Researcher: What is the starting design, and how does it sit on its target, a bacterial DUF6922 domain-containing protein?

Target sequence: MTATLLPESLKKYFWDCDFDHLSMNNYAFFICERILNYGDMPSLQWLFSQVDKTFLIEVIDNSKNLNDKTRNYWNLILYEP

Starting nanobody: QVQLQESGGGLVQAGGSLRLSCAASGSGGRFLWMGWYRQAPGKEREFVAAIFGLGITEYADSVKGRFTISRDNAKNTVYLQMNSLKPEDTAVYYCAVQLLGDLGYNYWGQGTQVTVSS

Structure prediction before any mutation:
Amino acid sequence: MTATLLPESLKKYFWDCDFDHLSMNNYAFFICERILNYGDMPSLQWLFSQVDKTFLIEVIDNSKNLNDKTRNYWNLILYEP
Amino acid sequence: QVQLQESGGGLVQAGGSLRLSCAASGSGGRFLWMGWYRQAPGKEREFVAAIFGLGITEYADSVKGRFTISRDNAKNTVYLQMNSLKPEDTAVYYCAVQLLGDLGYNYWGQGTQVTVSS
């Protein structure tokens, strides 16, 4: 994998911080939370290509920043046996 | 390696319908999602529709109410029923999938041309 700089298309989801300082090396949990909460399908597809299932489950289970709708939605999608 | 075979594209008059198919082979793993993107000349590739393993669907706003995505799990095939087609729907449509057990990979088909004439 190449460097984990964020695609410019994600900038709209990071309205409250310095987008140019974000990377998957430093802020993976935060980036994951934000895209799970607000991302469109292309943004989610990108996220799913950057992280493994274990990391996604960790974020979904432990994040204090996911809204209840988002947590329930992704638990349903990822829980499938 | 997952292999994707699209079919069903073609030329259709505005208001008409087409059904795209994408058959997936070469994997014993379960899909997180299967779906469709499209790319019109001079534009970036854009999301159209996706279906997740439990049958949950997502659609781009521009196609909601006109397009329906569905899946035949026995054949590992995803379908896109496109109704009320508009000239703006003209594009190369790409099938795309992602495996649930290995999120590191995105698989893309070769694309099928859909042309909607007015």
């Amino acid at each position: 994998m190449t460097a984990t700089l964020l695609p410019e298309s994600l900038k709209k989801y990071f309205w409250d911080c310095d987008f140019d300082h974000l990377s998957m090396n430093n802020y993976a949990f935060f980036i994951c939370e934000r895209i799970l909460n607000y991302g469109d399908m292309p943004s989610l597809q990108w996220l799913f290509s950057q992280v493994d299932k274990t990391f996604l489950i960790e974020v979904i289970d432990n994040s204090k920043n996911l809204n209840d709708k988002t947590r329930n939605y992704w638990n349903l999608i990822l829980y499938e046996p | 390696q997952v292999q994707l075979q699209e079919s069903g594209g073609g030329l259709v008059q505005a208001g008409g319908s087409l059904r795209l198919s994408c058959a997936a082979s070469g994997s014993g793993g379960r899909f997180l999602w299967m779906g469709w993107y499209r790319q019109a000349p001079g534009k970036e590739r854009e999301f159209v529709a996706a279906i997740f393993g439990l049958g949950i669907t997502e659609y781009a706003d521009s196609v909601k109410g006109r397009f329906t995505i569905s899946r035949d799990n026995a054949k590992n095939t995803v379908y896109l029923q496109m109704n009320s087609l508009k000239p703006e729907d003209t594009a190369v449509y790409y099938c795309a999938v992602q495996l649930l057990g290995d999120l590191g990979y995105n698989y893309w088909g070769q694309g099928t041309q859909v042309t909607v004439s007015s």

Modeller: All structures and binding effects here are computed, not measured. Numbering runs sequentially along each chain, without an antibody scheme.

The nanobody lies against a mostly helical surface. In CDR1, Leu32 meets target Phe48, Trp33 covers target Met41 and Gln45, and Arg30 forms a salt bridge with target Glu80. CDR2 rests on the target's Met41, Tyr73, Leu76 and Ile77, while CDR3 reaches its Gln45, Phe48, Asp52, Lys53, Leu56 and Leu78. The framework contributes too, around target Met41, Pro42 and Gln45.

Researcher: Taking this as the baseline, what does the nanobody replacement Tyr105→Gln do?

Modeller: The modelled interface improves. Neither side chain at this CDR3 position keeps a steady hold on the target, so contacts do not explain the gain. This design becomes the baseline.

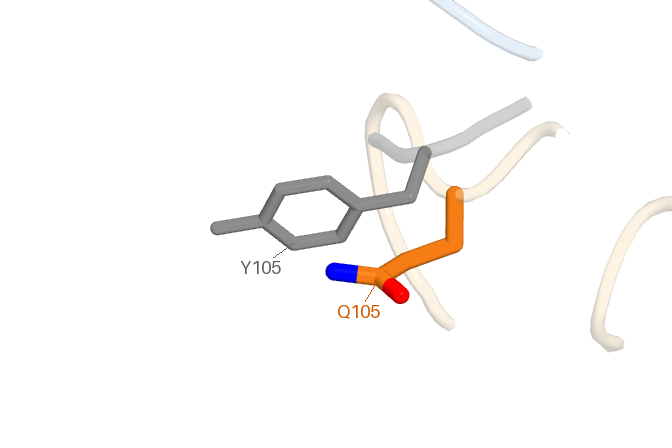
Tyr105→Gln, with no target residue near enough to draw; close-ups show the old side chain in gray, the new in orange and target residues in blue. Only one of the repeated predictions is pictured each time, with dashes for its possible hydrogen bonds; a bond that most other predictions lack is treated as absent in the text.

Researcher: And Gly104→Pro, next door?

Modeller: That is a predicted gain, and it is kept. Glycine only grazes target Phe48 and Ser49, whereas proline rests against Ser49 and Gln50. The nanobody's Gln98 also gains a hydrogen bond to target Ser49, and its Trp33 reaches target Phe48. Proline restricts the backbone, so it may hold CDR3 in a suitable shape while adding contact surface.

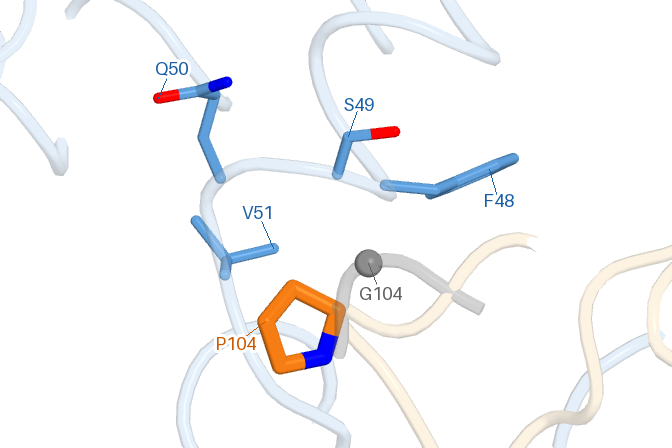
Gly104→Pro beside target Phe48, Ser49, Gln50 and Val51.

Researcher: What about Pro104→Trp?

Modeller: The design is far less likely to bind, by the model. Proline's fit against target Ser49 and Gln50 gives way to no reliable placement of the nanobody. Tryptophan may be too bulky here, and it gives up the backbone restraint. Proline stays.

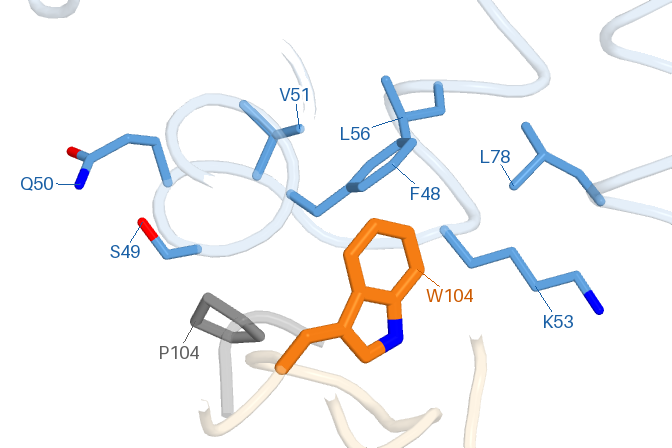
Pro104→Trp near target Phe48, Ser49, Gln50 and Lys53.

Researcher: How does Leu103→Tyr fare?

Modeller: It is strongly disfavored by the calculation. This CDR3 leucine touches target Phe48 and Asp52, but with tyrosine the model cannot settle on an arrangement. A rigid ring may be hard to accommodate.

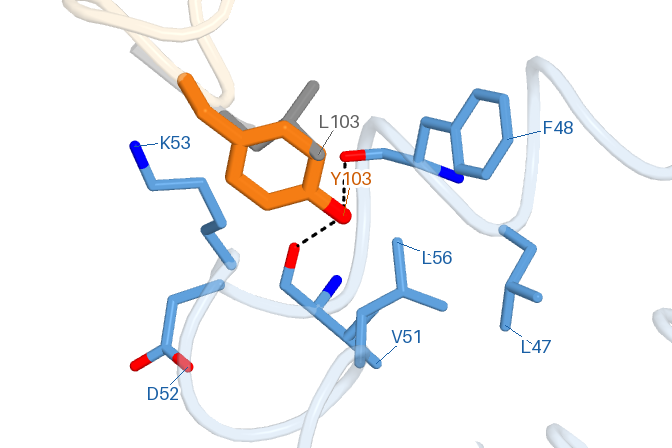
Leu103→Tyr near target Phe48, Val51, Asp52 and Lys53.

Researcher: What happens with Gln98→His?

Modeller: The modelled interface deteriorates sharply. Glutamine, in CDR3, lies against target Phe48 and hydrogen-bonds to Ser49. Histidine yields no trustworthy complex. It can form hydrogen bonds too, but its ring may lack the reach and flexibility needed.

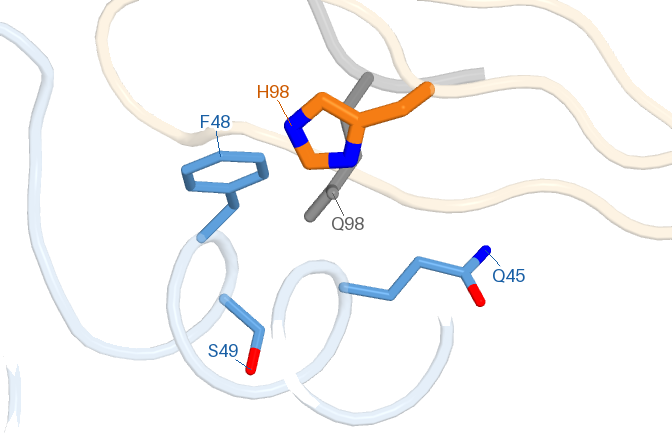
Gln98→His beside target Gln45, Phe48 and Ser49.

Researcher: And Leu103→Arg?

Modeller: The prediction is essentially unchanged, so leucine remains. Arginine gives up the contacts with target Phe48 and Asp52 and finds no lasting partner, while nearby contacts rearrange. Leucine's packing therefore seems dispensable, and a flexible, charged chain can perhaps turn toward water.

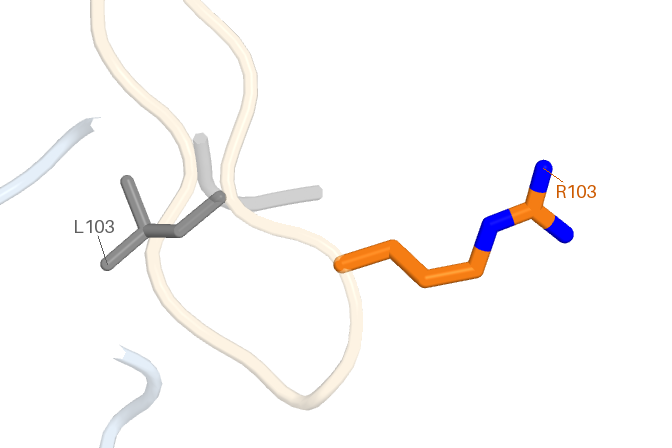
Leu103→Arg, with the old binder overlaid on the new pose and no target residue near enough to draw.

Researcher: In CDR1, what does Leu32→Phe do?

Modeller: It is a predicted loss. Phenylalanine keeps leucine's contact with target Phe48 and adds Ile77 and Leu78, but the nanobody's Trp33 and Leu103 both lose Phe48. The larger ring may gain its contacts at its neighbours' expense.

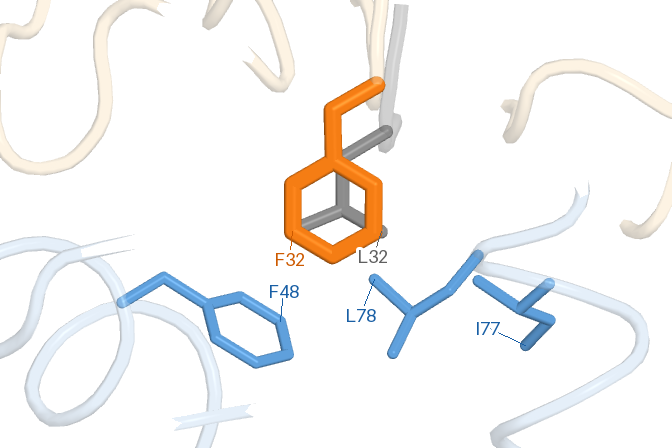
Leu32→Phe among target Phe48, Ile77 and Leu78.

Researcher: And Leu32→Tyr?

Modeller: The calculation disfavors it heavily. Where leucine sits against target Phe48, tyrosine leaves the complex with no dependable geometry. It plausibly combines phenylalanine's bulk with the cost of putting a hydroxyl into a nonpolar patch.

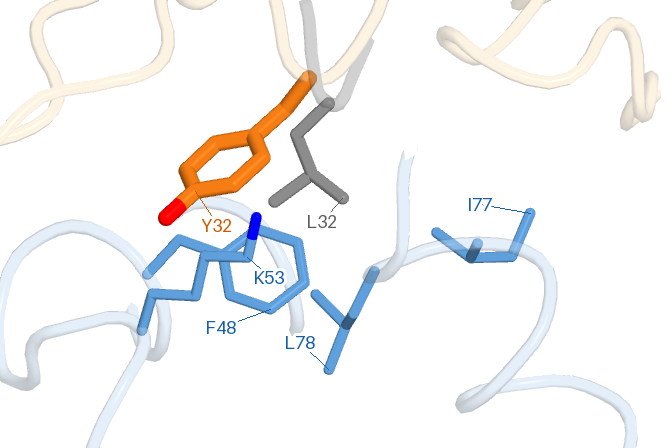
Leu32→Tyr near target Phe48, Lys53, Ile77 and Leu78.

Researcher: What comes of Gln98→Met?

Modeller: A large predicted loss, with no convincing pose. Methionine is about as long as glutamine and could in principle cover target Phe48, but it cannot reproduce the hydrogen bond to Ser49. That suggests the amide matters.

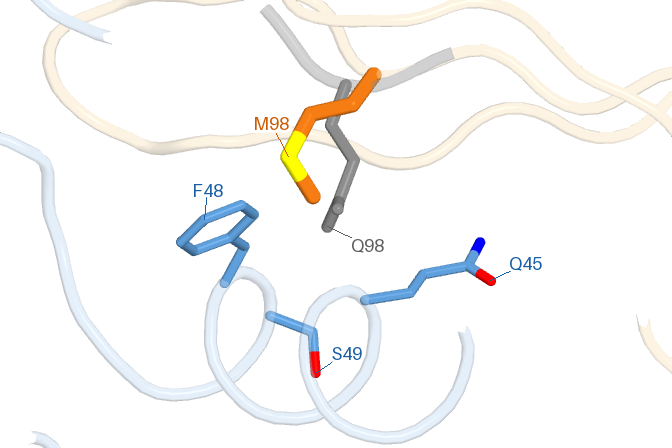
Gln98→Met beside target Gln45, Phe48 and Ser49.

Researcher: How about Gln98→Tyr?

Modeller: By the model, binding is much less likely. The placement is again uncertain, so nothing can be said to replace glutamine's contacts with target Phe48 and Ser49. Together, these replacements suggest a need for a side chain that is both slender and polar. Glutamine stays.

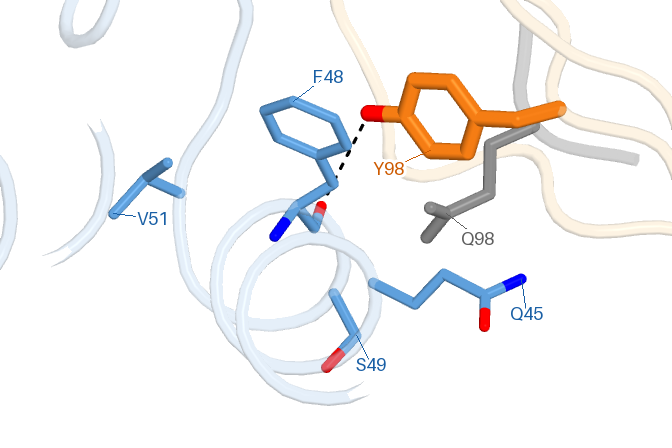
Gln98→Tyr near target Gln45, Phe48, Ser49 and Val51.

Researcher: In CDR2, what does Leu54→Arg do?

Modeller: It is favored by the calculation and joins the baseline. Leucine touches only target Leu76. Arginine keeps that contact, hydrogen-bonds to the Leu76 backbone and lies against target Glu80, to which its own backbone also hydrogen-bonds. A long chain with a positive tip probably suits this boundary between a nonpolar helix end and an acidic loop.

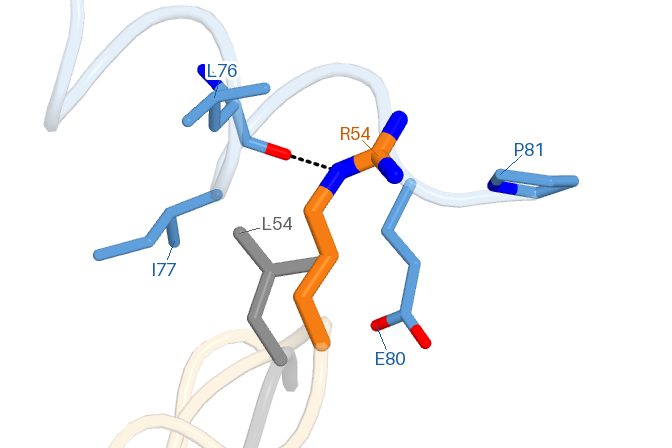
Leu54→Arg near target Leu76, Ile77, Glu80 and Pro81.

Researcher: And Gly53→Phe, beside it?

Modeller: The modelled interface deteriorates badly. Glycine skims target Ile77 and Glu80, and phenylalanine, for all its size, only skims Ile77. Over in CDR3, Asn106 loses the hydrogen bonds it makes in the baseline to target Gln45 and Ser49. The replacement may distort CDR2 and shift the whole nanobody.

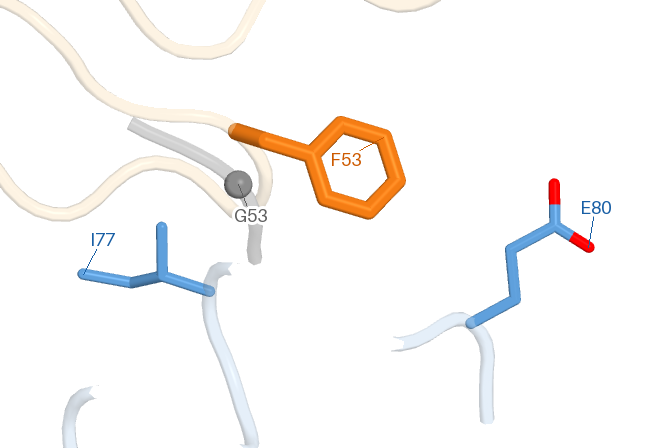
Gly53→Phe beside target Ile77 and Glu80.

Researcher: What about Phe52→Leu?

Modeller: The calculation is about neutral, and phenylalanine is retained. Leucine still meets target Met41 and Ile77, though it misses Trp74. Nonpolar cover seems to matter more at this CDR2 position than an aromatic ring does.

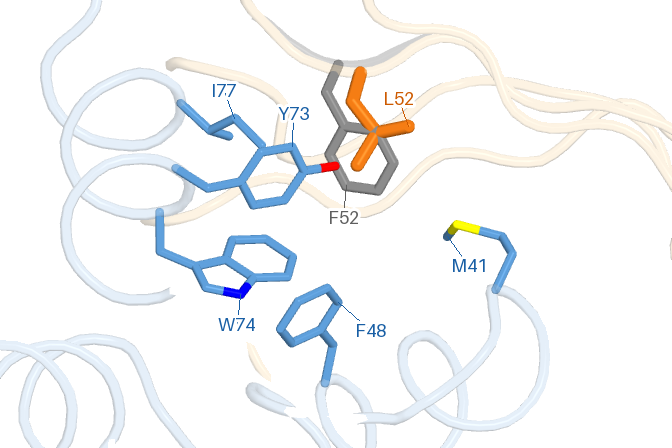
Phe52→Leu among target Met41, Tyr73, Trp74 and Ile77.

Researcher: Back in CDR3, how does Asn106→Gln fare?

Modeller: The design is more likely to bind, by the model, and becomes the baseline. Asparagine hydrogen-bonds to target Gln45 and Ser49. Glutamine bonds to both the side chain and the backbone of Gln45, and lies against Gln45 and Ser49. The extra methylene probably lets the amide settle closer along the helix. Meanwhile the nanobody's Gln98 switches its hydrogen bond from target Ser49 to the Phe48 backbone, and its Leu103 leaves Phe48 for Val51 and Lys53.

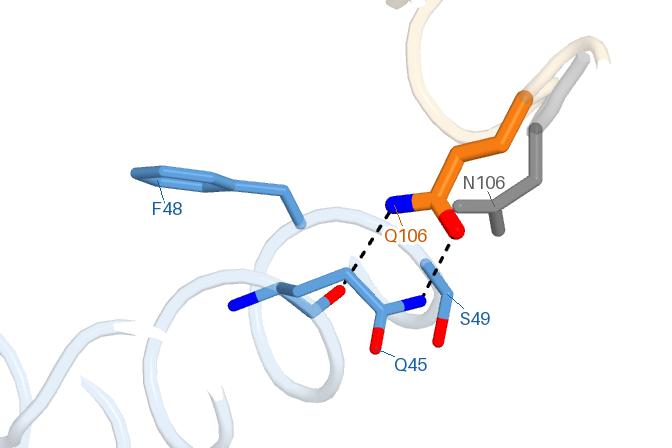
Asn106→Gln beside target Gln45, Phe48 and Ser49.

Researcher: What does Trp33→Phe do in CDR1?

Modeller: It brings a large predicted loss. Phenylalanine touches the same target residues, Met41, Gln45 and Phe48, so its partners alone do not explain this. Elsewhere some contacts appear, but the nanobody's Ile56 loses target Ile77 and its Gln98 loses the backbone hydrogen bond. The smaller ring may let the interface slip.

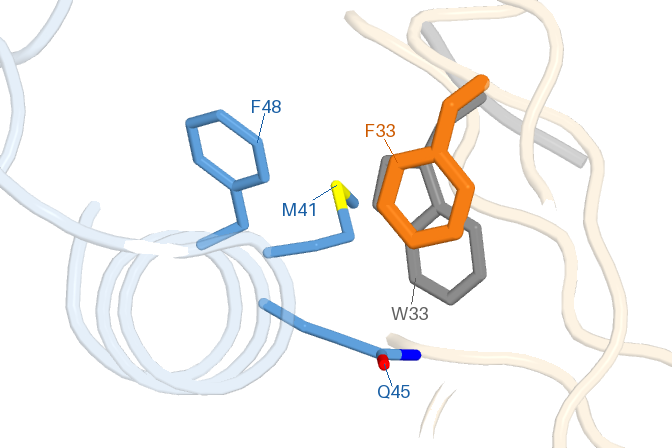
Trp33→Phe against target Met41, Gln45 and Phe48.

Researcher: And Ile56→Asn, in CDR2?

Modeller: The calculation disfavors it. Isoleucine rests on target Tyr73 and Ile77, whereas asparagine offers only a hydrogen bond to Tyr73. That bond apparently does not repay the lost nonpolar contact, so isoleucine stays.

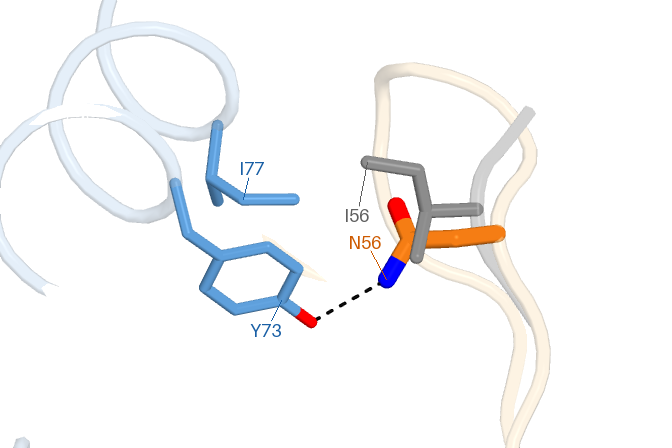
Ile56→Asn beside target Tyr73 and Ile77.

Researcher: What happens with Trp33→Ile?

Modeller: The modelled interface deteriorates severely. Isoleucine keeps target Gln45 and Phe48 but no longer reaches Met41. As with phenylalanine, the nanobody's Ile56 loses target Ile77 and its Gln98 loses the backbone hydrogen bond. Its Glu58 also comes near target Asp40, a like charge. Both replacements suggest that tryptophan's breadth keeps the surfaces aligned.

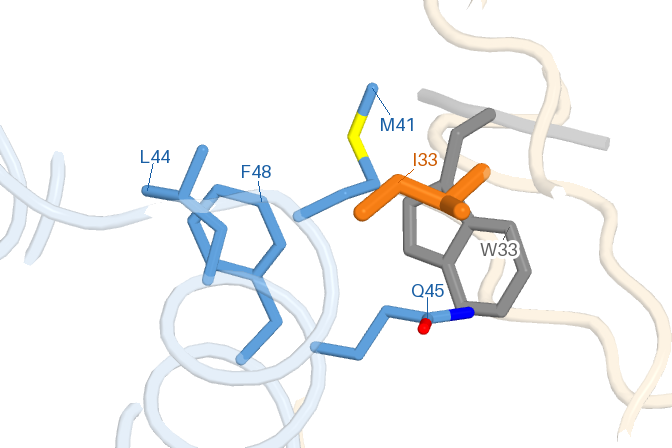
Trp33→Ile near target Met41, Leu44, Gln45 and Phe48.

Researcher: How does Leu103→Tyr fare on the present baseline?

Modeller: It is again a large predicted loss. Leucine now meets target Val51, Asp52 and Lys53, while tyrosine meets Phe48, Asp52, Lys53 and Leu56. However, the nanobody's Trp33 loses target Phe48 and its Leu100 loses Lys53. Since arginine is tolerated earlier without steady contacts, the trouble may be a stiff ring intruding on its neighbours.

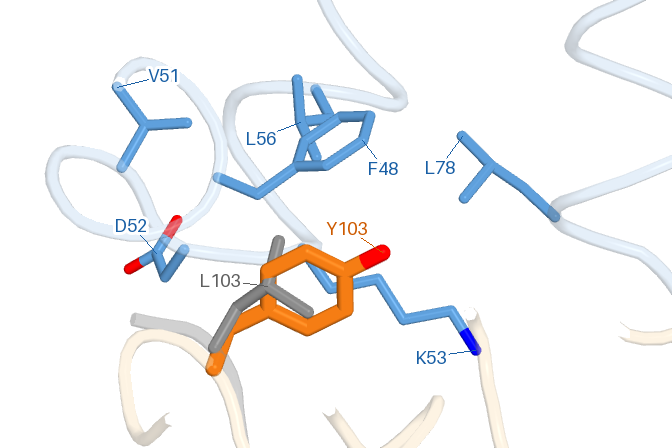
Leu103→Tyr among target Phe48, Asp52, Lys53 and Leu56.

Researcher: And Leu32→Ala?

Modeller: Binding is far less likely, by the model. Alanine loses leucine's contact with target Phe48 and only brushes Leu78, probably leaving a gap. With the aromatic replacements also disfavored, this position seems to need an intermediate size.

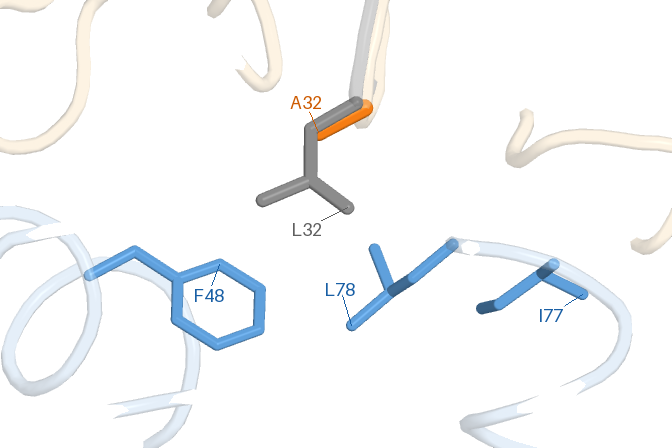
Leu32→Ala near target Phe48, Ile77 and Leu78.

Researcher: Which design comes out best overall?

Modeller: The one carrying Leu54→Arg, Gly104→Pro, Tyr105→Gln and Asn106→Gln. The calculation favors it strongly over the start, although confidence in its interface is only moderate. Here Arg54 retains its contact with target Leu76 but not its earlier hydrogen bonds, so those are uncertain.

Final nanobody: QVQLQESGGGLVQAGGSLRLSCAASGSGGRFLWMGWYRQAPGKEREFVAAIFGRGITEYADSVKGRFTISRDNAKNTVYLQMNSLKPEDTAVYYCAVQLLGDLPQQYWGQGTQVTVSS

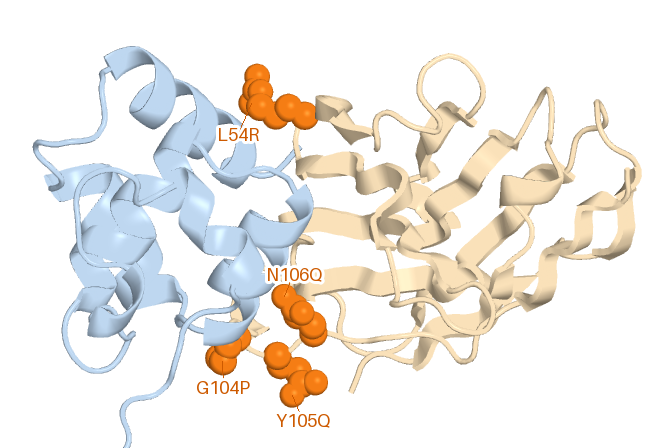
The whole final complex, with the target in pale blue, the binder in pale orange and side chains that differ from the start as orange spheres.

Researcher: So what does this target want from a binder?

Modeller: The predictions favor well-fitted nonpolar cover over its Met41, Phe48, Tyr73 and Ile77. On the nanobody, that means a broad tryptophan at 33, a medium-sized leucine at 32, phenylalanine or leucine at 52, and isoleucine at 56.

Along the target helix from Gln45 to Gln50, they favor flexible amides, Gln98 and Gln106, with a compact Pro104 nearby. Arginine suits position 54, near target Leu76 and Glu80. Glutamine is preferred to tyrosine at 105, for reasons the contacts do not reveal.

They argue against aromatic replacements at 32, 53, 98, 103 and 104, shrinking 32 or 33, removing the amide at 98, and trading nonpolar contact at 56 for a hydrogen bond. Above all, they favor side chains that fit without disturbing their neighbours over those that simply touch more of the target.